# Nanobody substitutions against a DUF4936 family protein

The target is a DUF4936 family protein from Pseudomonadota, or possibly one domain of it.

Target sequence: MTDLYVYYRVARPRLTEARAAAAAVLDTMAASSGVTGTLHQRADDALTWMEVYRNIPDADPFLVTLDAAVDAAGLMACLDGERHVERFILCA

Starting nanobody, numbered sequentially along the chain: QVKLQESGGGLVQPGESLTLSCAVSVRIEQVFLAGWYRQAPGKQREMVASIHRDGGSAYLDSVKGRFTVSRDNTKNTVKLQMNSLKPEDTAIYYCNALLGEDGKASLYWGQGTQVTVSS

A model of the two together, with the target as the first chain:
């Protein structure tokens, strides 16, 4: 089981579009995999967002689907800089 | 309205093969990701295979080496070749397609086709 933490900075002029795109990504992942993600903003920076996906059974196919959802929703065009993906597993 | 129609399901013996097809009502090149999912009675739906428009594919571990997903652009279909079928593969198989239009992602599902592998 893998947890994913995905974070990026939103370009301020694109905030409305970014919110819609991120929502579409989360909805797509829930509909395809049953994994319900959550969207967070950094407490001290409202333009730095984090998507959290927990308890992913098979991370590689999930990541392929996630990348496709990001492309389909046009999220990258709304960002200031790069999108980062971190994979974590529960400590034994 | 985007429509997906599965075909090719049926009843087979262990070790036999089936090919599932999914006809897509839009040009297949517009589909960012197409996939096959399955749901057995009393279980959650699980991803079986997916294929990206750039050709990359991913598989459920238990079907790797036995199942192959592909796109046929001339017939506007997504196919799932299922070899060496096992009773554990018994499920309703669904195709889906992920499209992006006007900055929105939309996921469309077919109605499903039954695959039964006798035990």
């Amino acid at each position: 089981m893998t947890d994913l933490y995905v974070y990026y900075r939103v370009a301020r002029p694109r905030l409305t579009e970014a919110r819609a795109a991120a929502a579409a990504v989360l909805d797509t992942m829930a509909a395809s995999s049953g994994v319900t993600g959550t969207l967070h903003q950094r407490a001290d920076d409202a333009l730095t967002w984090m998507e959290v996906y927990r308890n992913i059974p098979d991370a590689d196919p999930f990541l392929v689907t996630l990348d496709a959802a990001v492309d389909a929703a046009g999220l990258m065009a709304c960002l200031d800089g790069e999108r980062h993906v971190e994979r974590f597993i529960l400590c034994a | 309205q985007v429509k997906l129609q599965e075909s090719g399901g049926g009843l087979v013996q262990p070790g036999e093969s089936l090919t599932l097809s999914c006809a897509v009502s839009v040009r297949i090149e517009q589909v960012f990701l197409a996939g096959w999912y399955r749901q057995a009675p009393g279980k959650q739906r699980e991803m079986v295979a997916s294929i990206h428009r750039d050709g990359g594919s991913a598989y459920l571990d238990s079907v790797k080496g036995r199942f192959t997903v592909s796109r046929d652009n001339t017939k506007n279909t997504v196919k799932l070749q299922m070899n060496s079928l096992k009773p554990e593969d018994t499920a309703i198989y669904y195709c889906n397609a992920l499209l992006g239009e006007d900055g929105k992602a939309s996921l469309y599902w077919g109605q499903g086709t039954q695959v039964t592998v006798s035990s």

All structures and changes in binding described here are computational predictions, not experimental observations.

## Y59Q/L98W/G103K

The Y59Q/L98W/G103K form of the binder is predicted to grip the target less tightly than the starting design. In CDR3, L98 originally lies against the target's helical residues T28, A68, A69 and A72, while the binder's Y59 and G103 only graze target P61 and A73, respectively. The variant cannot be placed reliably, so there are no new contacts to inspect. Tryptophan may be too bulky for the leucine's site, but any of the substitutions could be responsible.

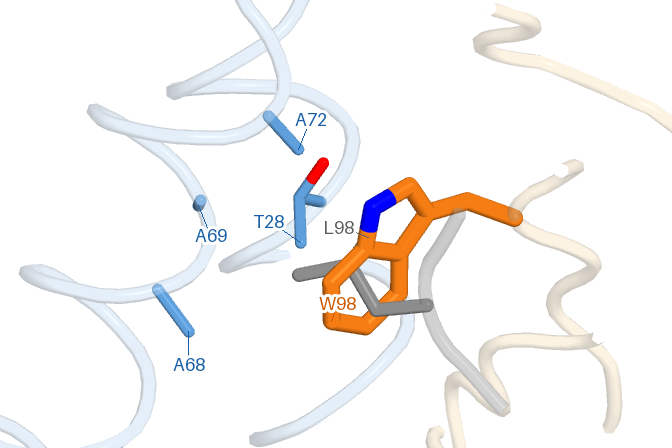
L98W beside target T28, A68, A69 and A72, with the old side chain gray, the new one orange and target residues blue. Dashes in these pictures mark polar contacts in a single prediction; only those that persist from model to model count as bonds in the text.

## L98N

With L98N in place, the binder is expected to underperform the starting design. Again the pose is uncertain, but this time a single substitution is responsible. Asparagine is close to leucine in size, and its amide needs hydrogen-bond partners that a patch made mostly of alanine methyl groups can scarcely supply. I infer that this position prefers a nonpolar side chain.

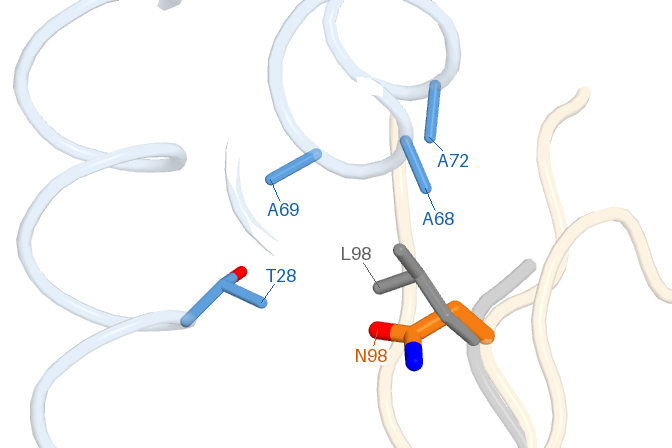
L98N laid onto the earlier design's pose, with target T28, A68, A69 and A72.

## G100V

G100V lowers the predicted affinity relative to the starting design. This CDR3 glycine only brushes target A72, and with valine there is no dependable pose. So faint a contact explains little, though the loop may need glycine's backbone freedom or lack room for a side chain.

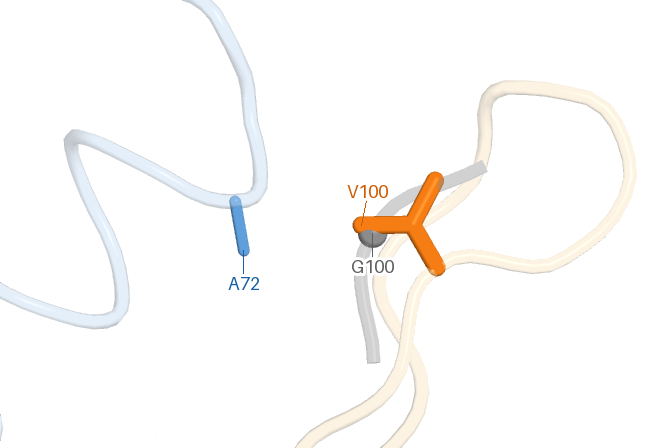
G100V with target A72.

## Y59F

The Y59F binder is predicted to hold the target about as tightly as the starting design, which remains the best design so far. Both rings at this CDR2 position make only glancing contact with target P61, so the hydroxyl seems to contribute little.

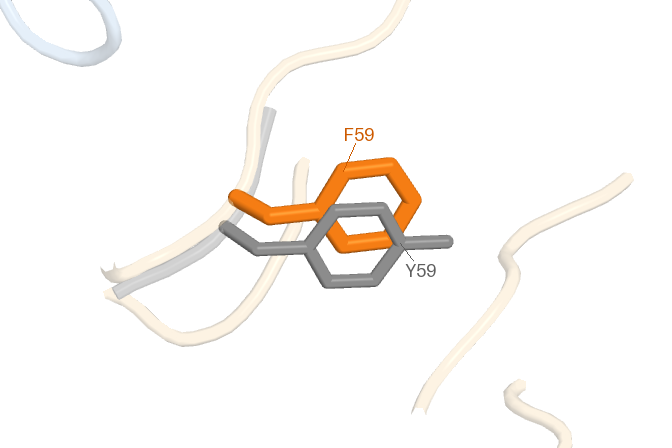
Y59F, with no target residue close enough to be drawn.

## F32Y

With F32Y, the modelled binder outbinds the starting design and becomes the best design so far. The CDR1 ring rests against target D71 and A72 both before and after. Tyrosine keeps the aromatic surface, and its hydroxyl may suit the polar surroundings of an aspartate. No new hydrogen bond appears, however, so the contacts alone do not explain the gain.

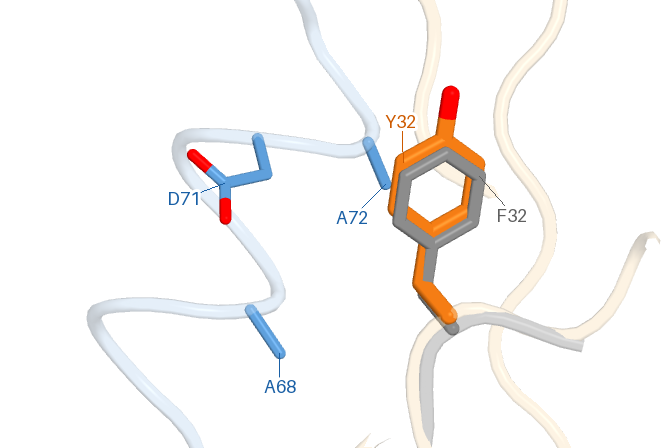
F32Y with target A68, D71 and A72.

## Y32Q/L98M/G100H

For Y32Q/L98M/G100H, computed affinity falls far below that of the best design so far, and the binder has no reliable placement. The substitutions remove the ring that covers target D71 and A72, put a flexible chain against the patch around target T28 and A69, and replace the CDR3 glycine near target A72. Each could plausibly hurt, and their effects cannot be separated.

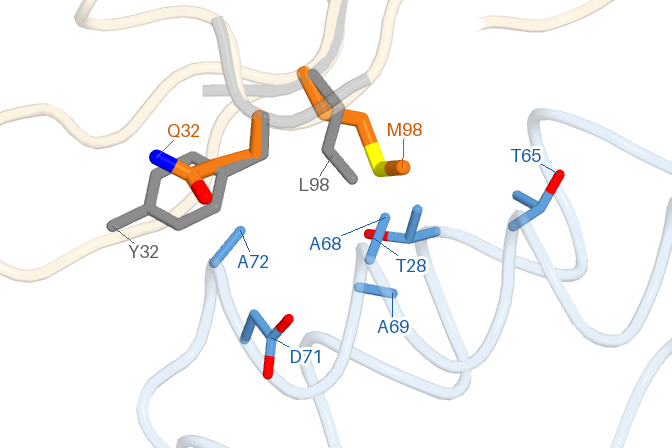
L98M and Y32Q laid onto the earlier design's pose, with target T28, T65, A68, A69, D71 and A72.

## E29D/A58G

The E29D/A58G binder is predicted to grip far more tightly than the best design so far, and both substitutions are carried forward. Position 29 in CDR1 makes no persistent target contact with either acid. In CDR2, A58 presses against target P61 and V64, whereas G58 only skims these and target D60.

The interface also rearranges. Binder L33 gains target V64, binder M47 reaches target S33, and binder E46 comes near the like-charged target D58. Meanwhile, binder R45 loses its hydrogen bond to the target's A31 backbone, and binder L98 and A105 ease away from target A68 and A72, respectively. Removing the methyl group may let the binder settle differently, although this pair alone cannot establish that.

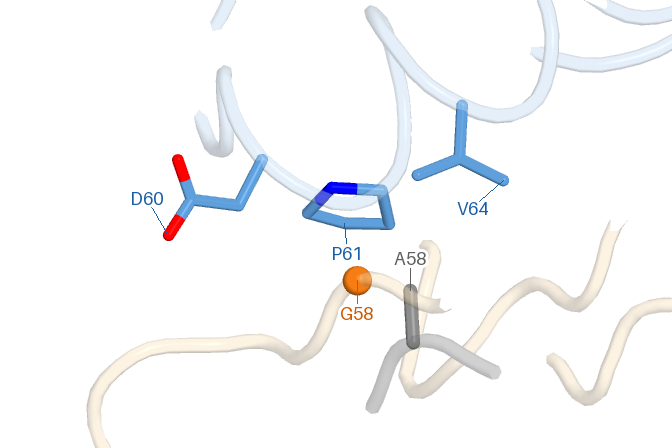
A58G with target D60, P61 and V64.

## G58A

With G58A, the binder is expected to fall far short of the best design so far. D29 is still present, so this reversal isolates the glycine as important. The restored methyl again meets target P61 and V64, and binder L98 and A105 recover their contacts, but binder M47 loses target T65 and binder S50 loses target P61. My reading is that the methyl acts as a wedge, keeping its neighbors off the helix. G58 stays.

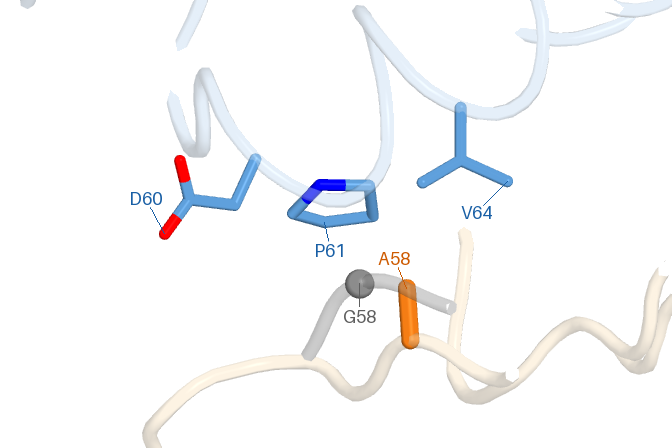
G58A with target D60, P61 and V64.

## H52L/S57L

H52L/S57L sharply reduces predicted affinity relative to the best design so far. In CDR2, H52 lies against target A68 and hydrogen-bonds to target D71. Leucine touches target V64 and A68 but cannot make that bond, while position 57 remains marginal to target V64.

Binder S50 also loses its contacts with target P61 and V64 and its hydrogen bond to target T65, although binder L98 regains target A68. Losing these polar anchors probably outweighs the added nonpolar contact, but neither substitution is tested alone.

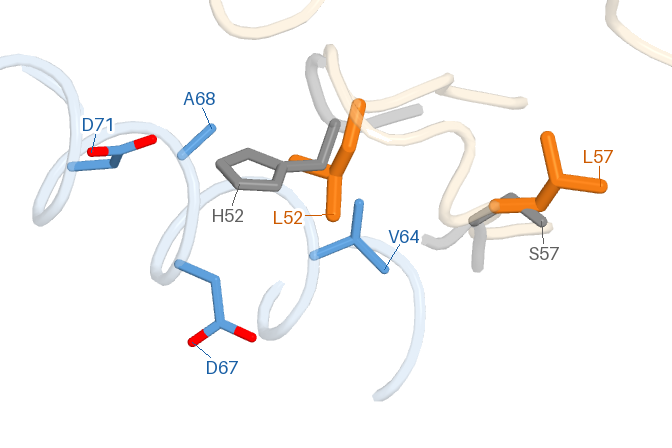
H52L and S57L with target V64, D67, A68 and D71.

## A105P

The A105P form is predicted to bind more tightly than the best design so far and takes its place. In CDR3, A105 makes only faint contact with target T28 and A72, whereas proline nestles against target A24, A72 and A73. Its nonpolar ring suits these alanines and may also stiffen the loop. Binder H52 gains target D67 and binder L98 regains target A68. The improvement comes despite the loss of a salt bridge between binder R53 and target D71.

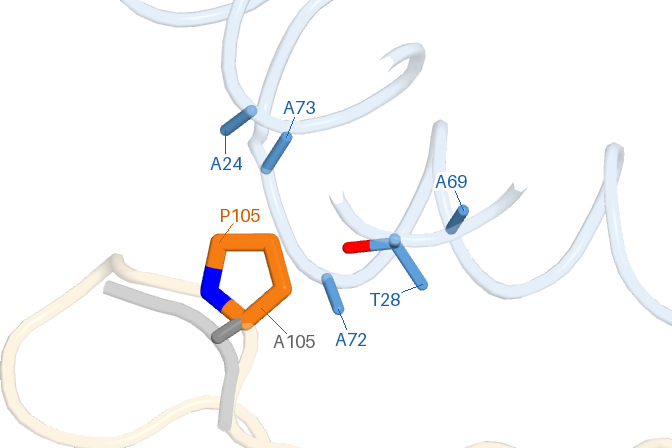
A105P with target A24, T28, A69, A72 and A73.

## L107Y

With L107Y, the modelled binder underperforms the best design so far. Both side chains at this CDR3 position lie against target A31 and S32, so the larger ring finds no new partner. Elsewhere, binder R53 recovers its salt bridge to target D71, among other gains, but binder S50 loses a hydrogen bond to the target's P61 backbone and binder H52 loses target D67. Tyrosine may nudge the binder into a less favorable seat.

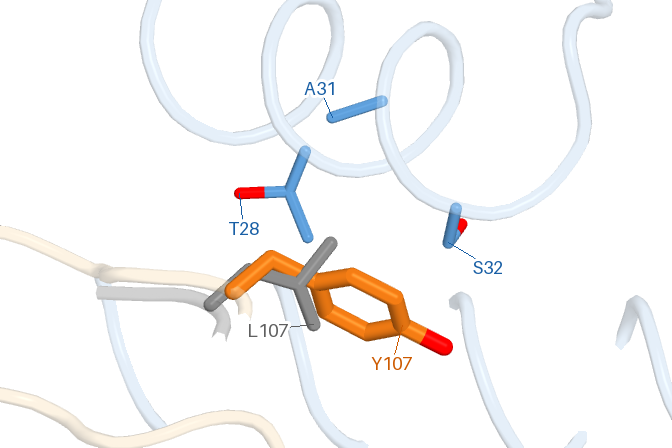
L107Y with target T28, A31 and S32.

## G103Q

G103Q leaves computed affinity about level with the best design so far and is not carried forward. The CDR3 glycine grazes target A72 and A73, and glutamine adds only a light touch on target G74. This position probably sits at the rim, where a polar side chain can remain in solvent.

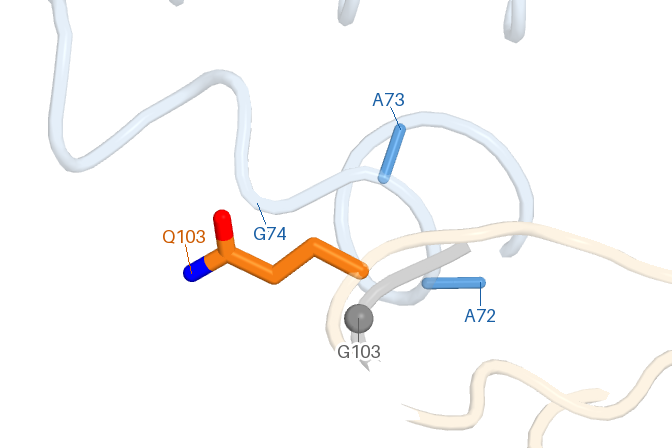
G103Q with target A72, A73 and G74.

## L33A/S57T/L98I

The L33A/S57T/L98I binder is predicted to grip more tightly than the best design so far, and all three substitutions are kept. In CDR1, L33 leans on target V64, T65 and A68, while alanine just reaches A68. Binder I98 retains target T28 but gives up leucine's contacts with target A68, A69 and A72. Binder T57, like the serine, only skims target V64.

In exchange, binder Y32 gains target A68, and binder D61 makes a backbone hydrogen bond to target D58, although that brings like charges together. Less bulk against the helix may allow a better overall fit, but no single substitution can take the credit.

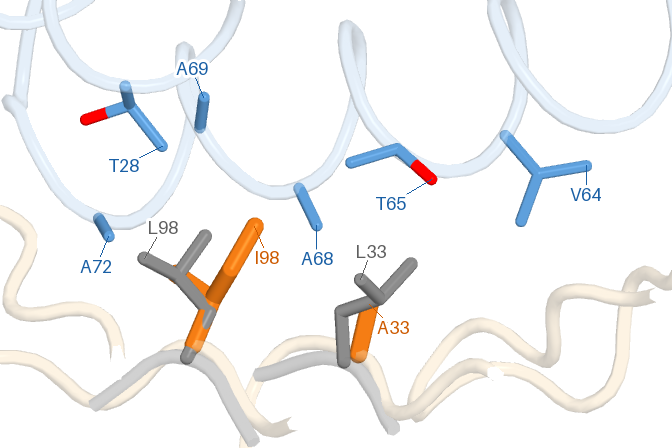
L98I and L33A with target T28, V64, T65, A68, A69 and A72.

## G58L/Y59R/I98Y

With G58L/Y59R/I98Y, the binder is expected to do far worse than the best design so far, and its pose is unresolved. Beforehand, binder G58 and Y59 lightly touch the region around target D60 and P61, and binder I98 meets target T28. Leucine at 58 is a natural suspect, since even alanine is costly there, but the arginine and the bulky tyrosine may contribute too.

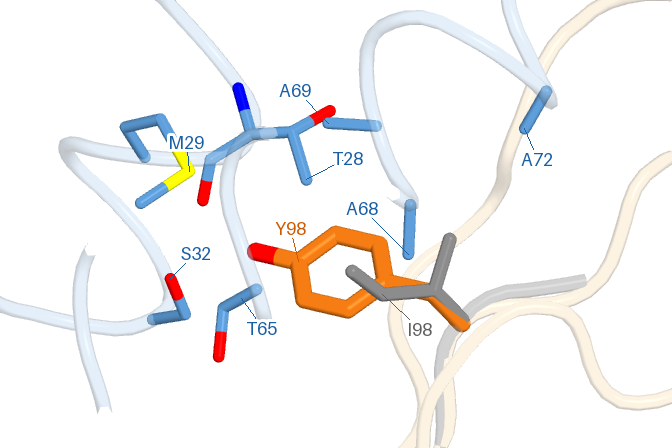
I98Y laid onto the earlier design's pose, with target T28, M29, S32, T65, A68, A69 and A72.

## I51Y

For I51Y, predicted affinity roughly matches the best design so far, and the substitution is not kept. Either residue at this CDR2 position has only marginal contact with target V64, so the ring seems to offer the target nothing new. Binder Y32 loses target A68 with no evident net cost.

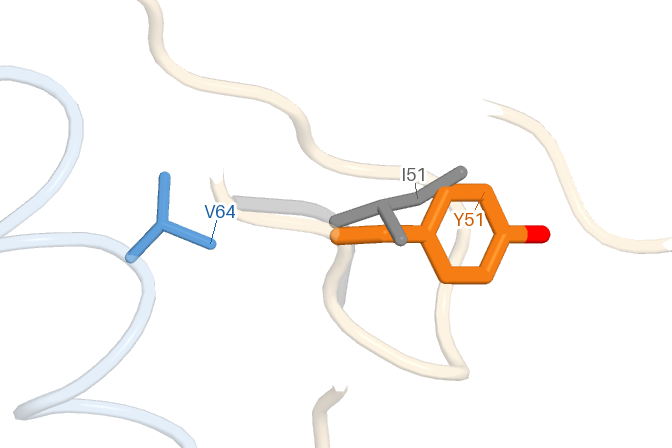
I51Y with target V64.

## L107A

The L107A form is predicted to hold the target less tightly than the best design so far. Alanine still touches target A31 and S32 but has less nonpolar surface to bury. Binder M47 loses target T65 as binder I98 gains it, and hydrogen bonds appear from binder Y37 to the target's S32 backbone and from the binder's P105 backbone to target T28. These evidently do not compensate. Since tyrosine also fares worse, leucine's intermediate size seems to suit the site.

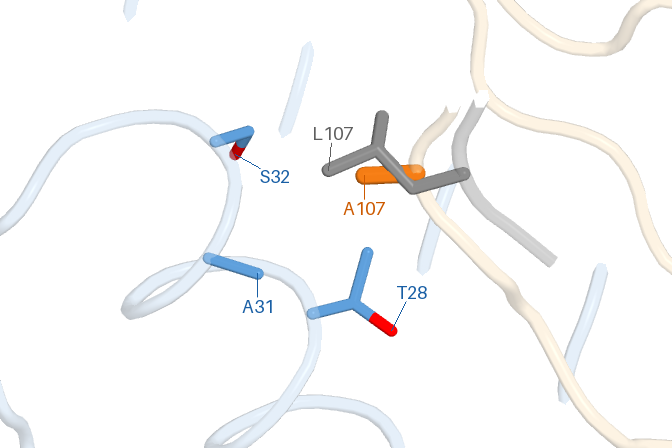
L107A with target T28, A31 and S32.

## The resulting design and what the target favors

The best design overall carries E29D/F32Y/L33A/S57T/A58G/L98I/A105P. It has a confidently modelled interface and is predicted to bind far better than the starting nanobody.

Final sequence: QVKLQESGGGLVQPGESLTLSCAVSVRIDQVYAAGWYRQAPGKQREMVASIHRDGGTGYLDSVKGRFTVSRDNTKNTVKLQMNSLKPEDTAIYYCNAILGEDGKPSLYWGQGTQVTVSS

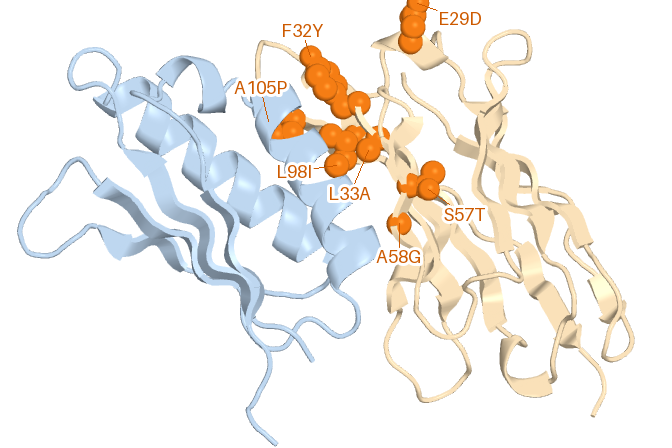
The whole final complex, with the target pale blue, the binder pale orange and side chains that differ from the start as orange spheres.

The predictions favor a close fit to the target's alanine-rich helices, supported by a few hydrogen bonds. On the binder, they favor tyrosine at 32 over target A68, D71 and A72, proline at 105 against target A24, A72 and A73, and leucine at 107 over target A31 and S32. Position 98, beside target T28, does best with a branched aliphatic side chain. Position 58 does best as glycine, apparently leaving room near target P61 and V64, and alanine at 33 is compatible with the best fit.

The binder's polar anchors look worth preserving: S50 bonds to target T65 and the P61 backbone, and H52 to target D71. Its framework contributes too, though those positions are untested. Binder Y37 and W109 meet target S32, binder M47 spans target S33, P61, F62 and T65, and binder K64 forms a salt bridge with target D60.

The predictions argue against adding a side chain at binder position 58, valine at 100, asparagine at 98, and either tyrosine or alanine at 107. Aromatics at 98 and leucine at 52 are also suspect, though tried only in combinations. The substitutions tried singly at 51, 59 and 103 make little difference. Throughout, the modelled fit of the whole binder seems to matter more than any added contact.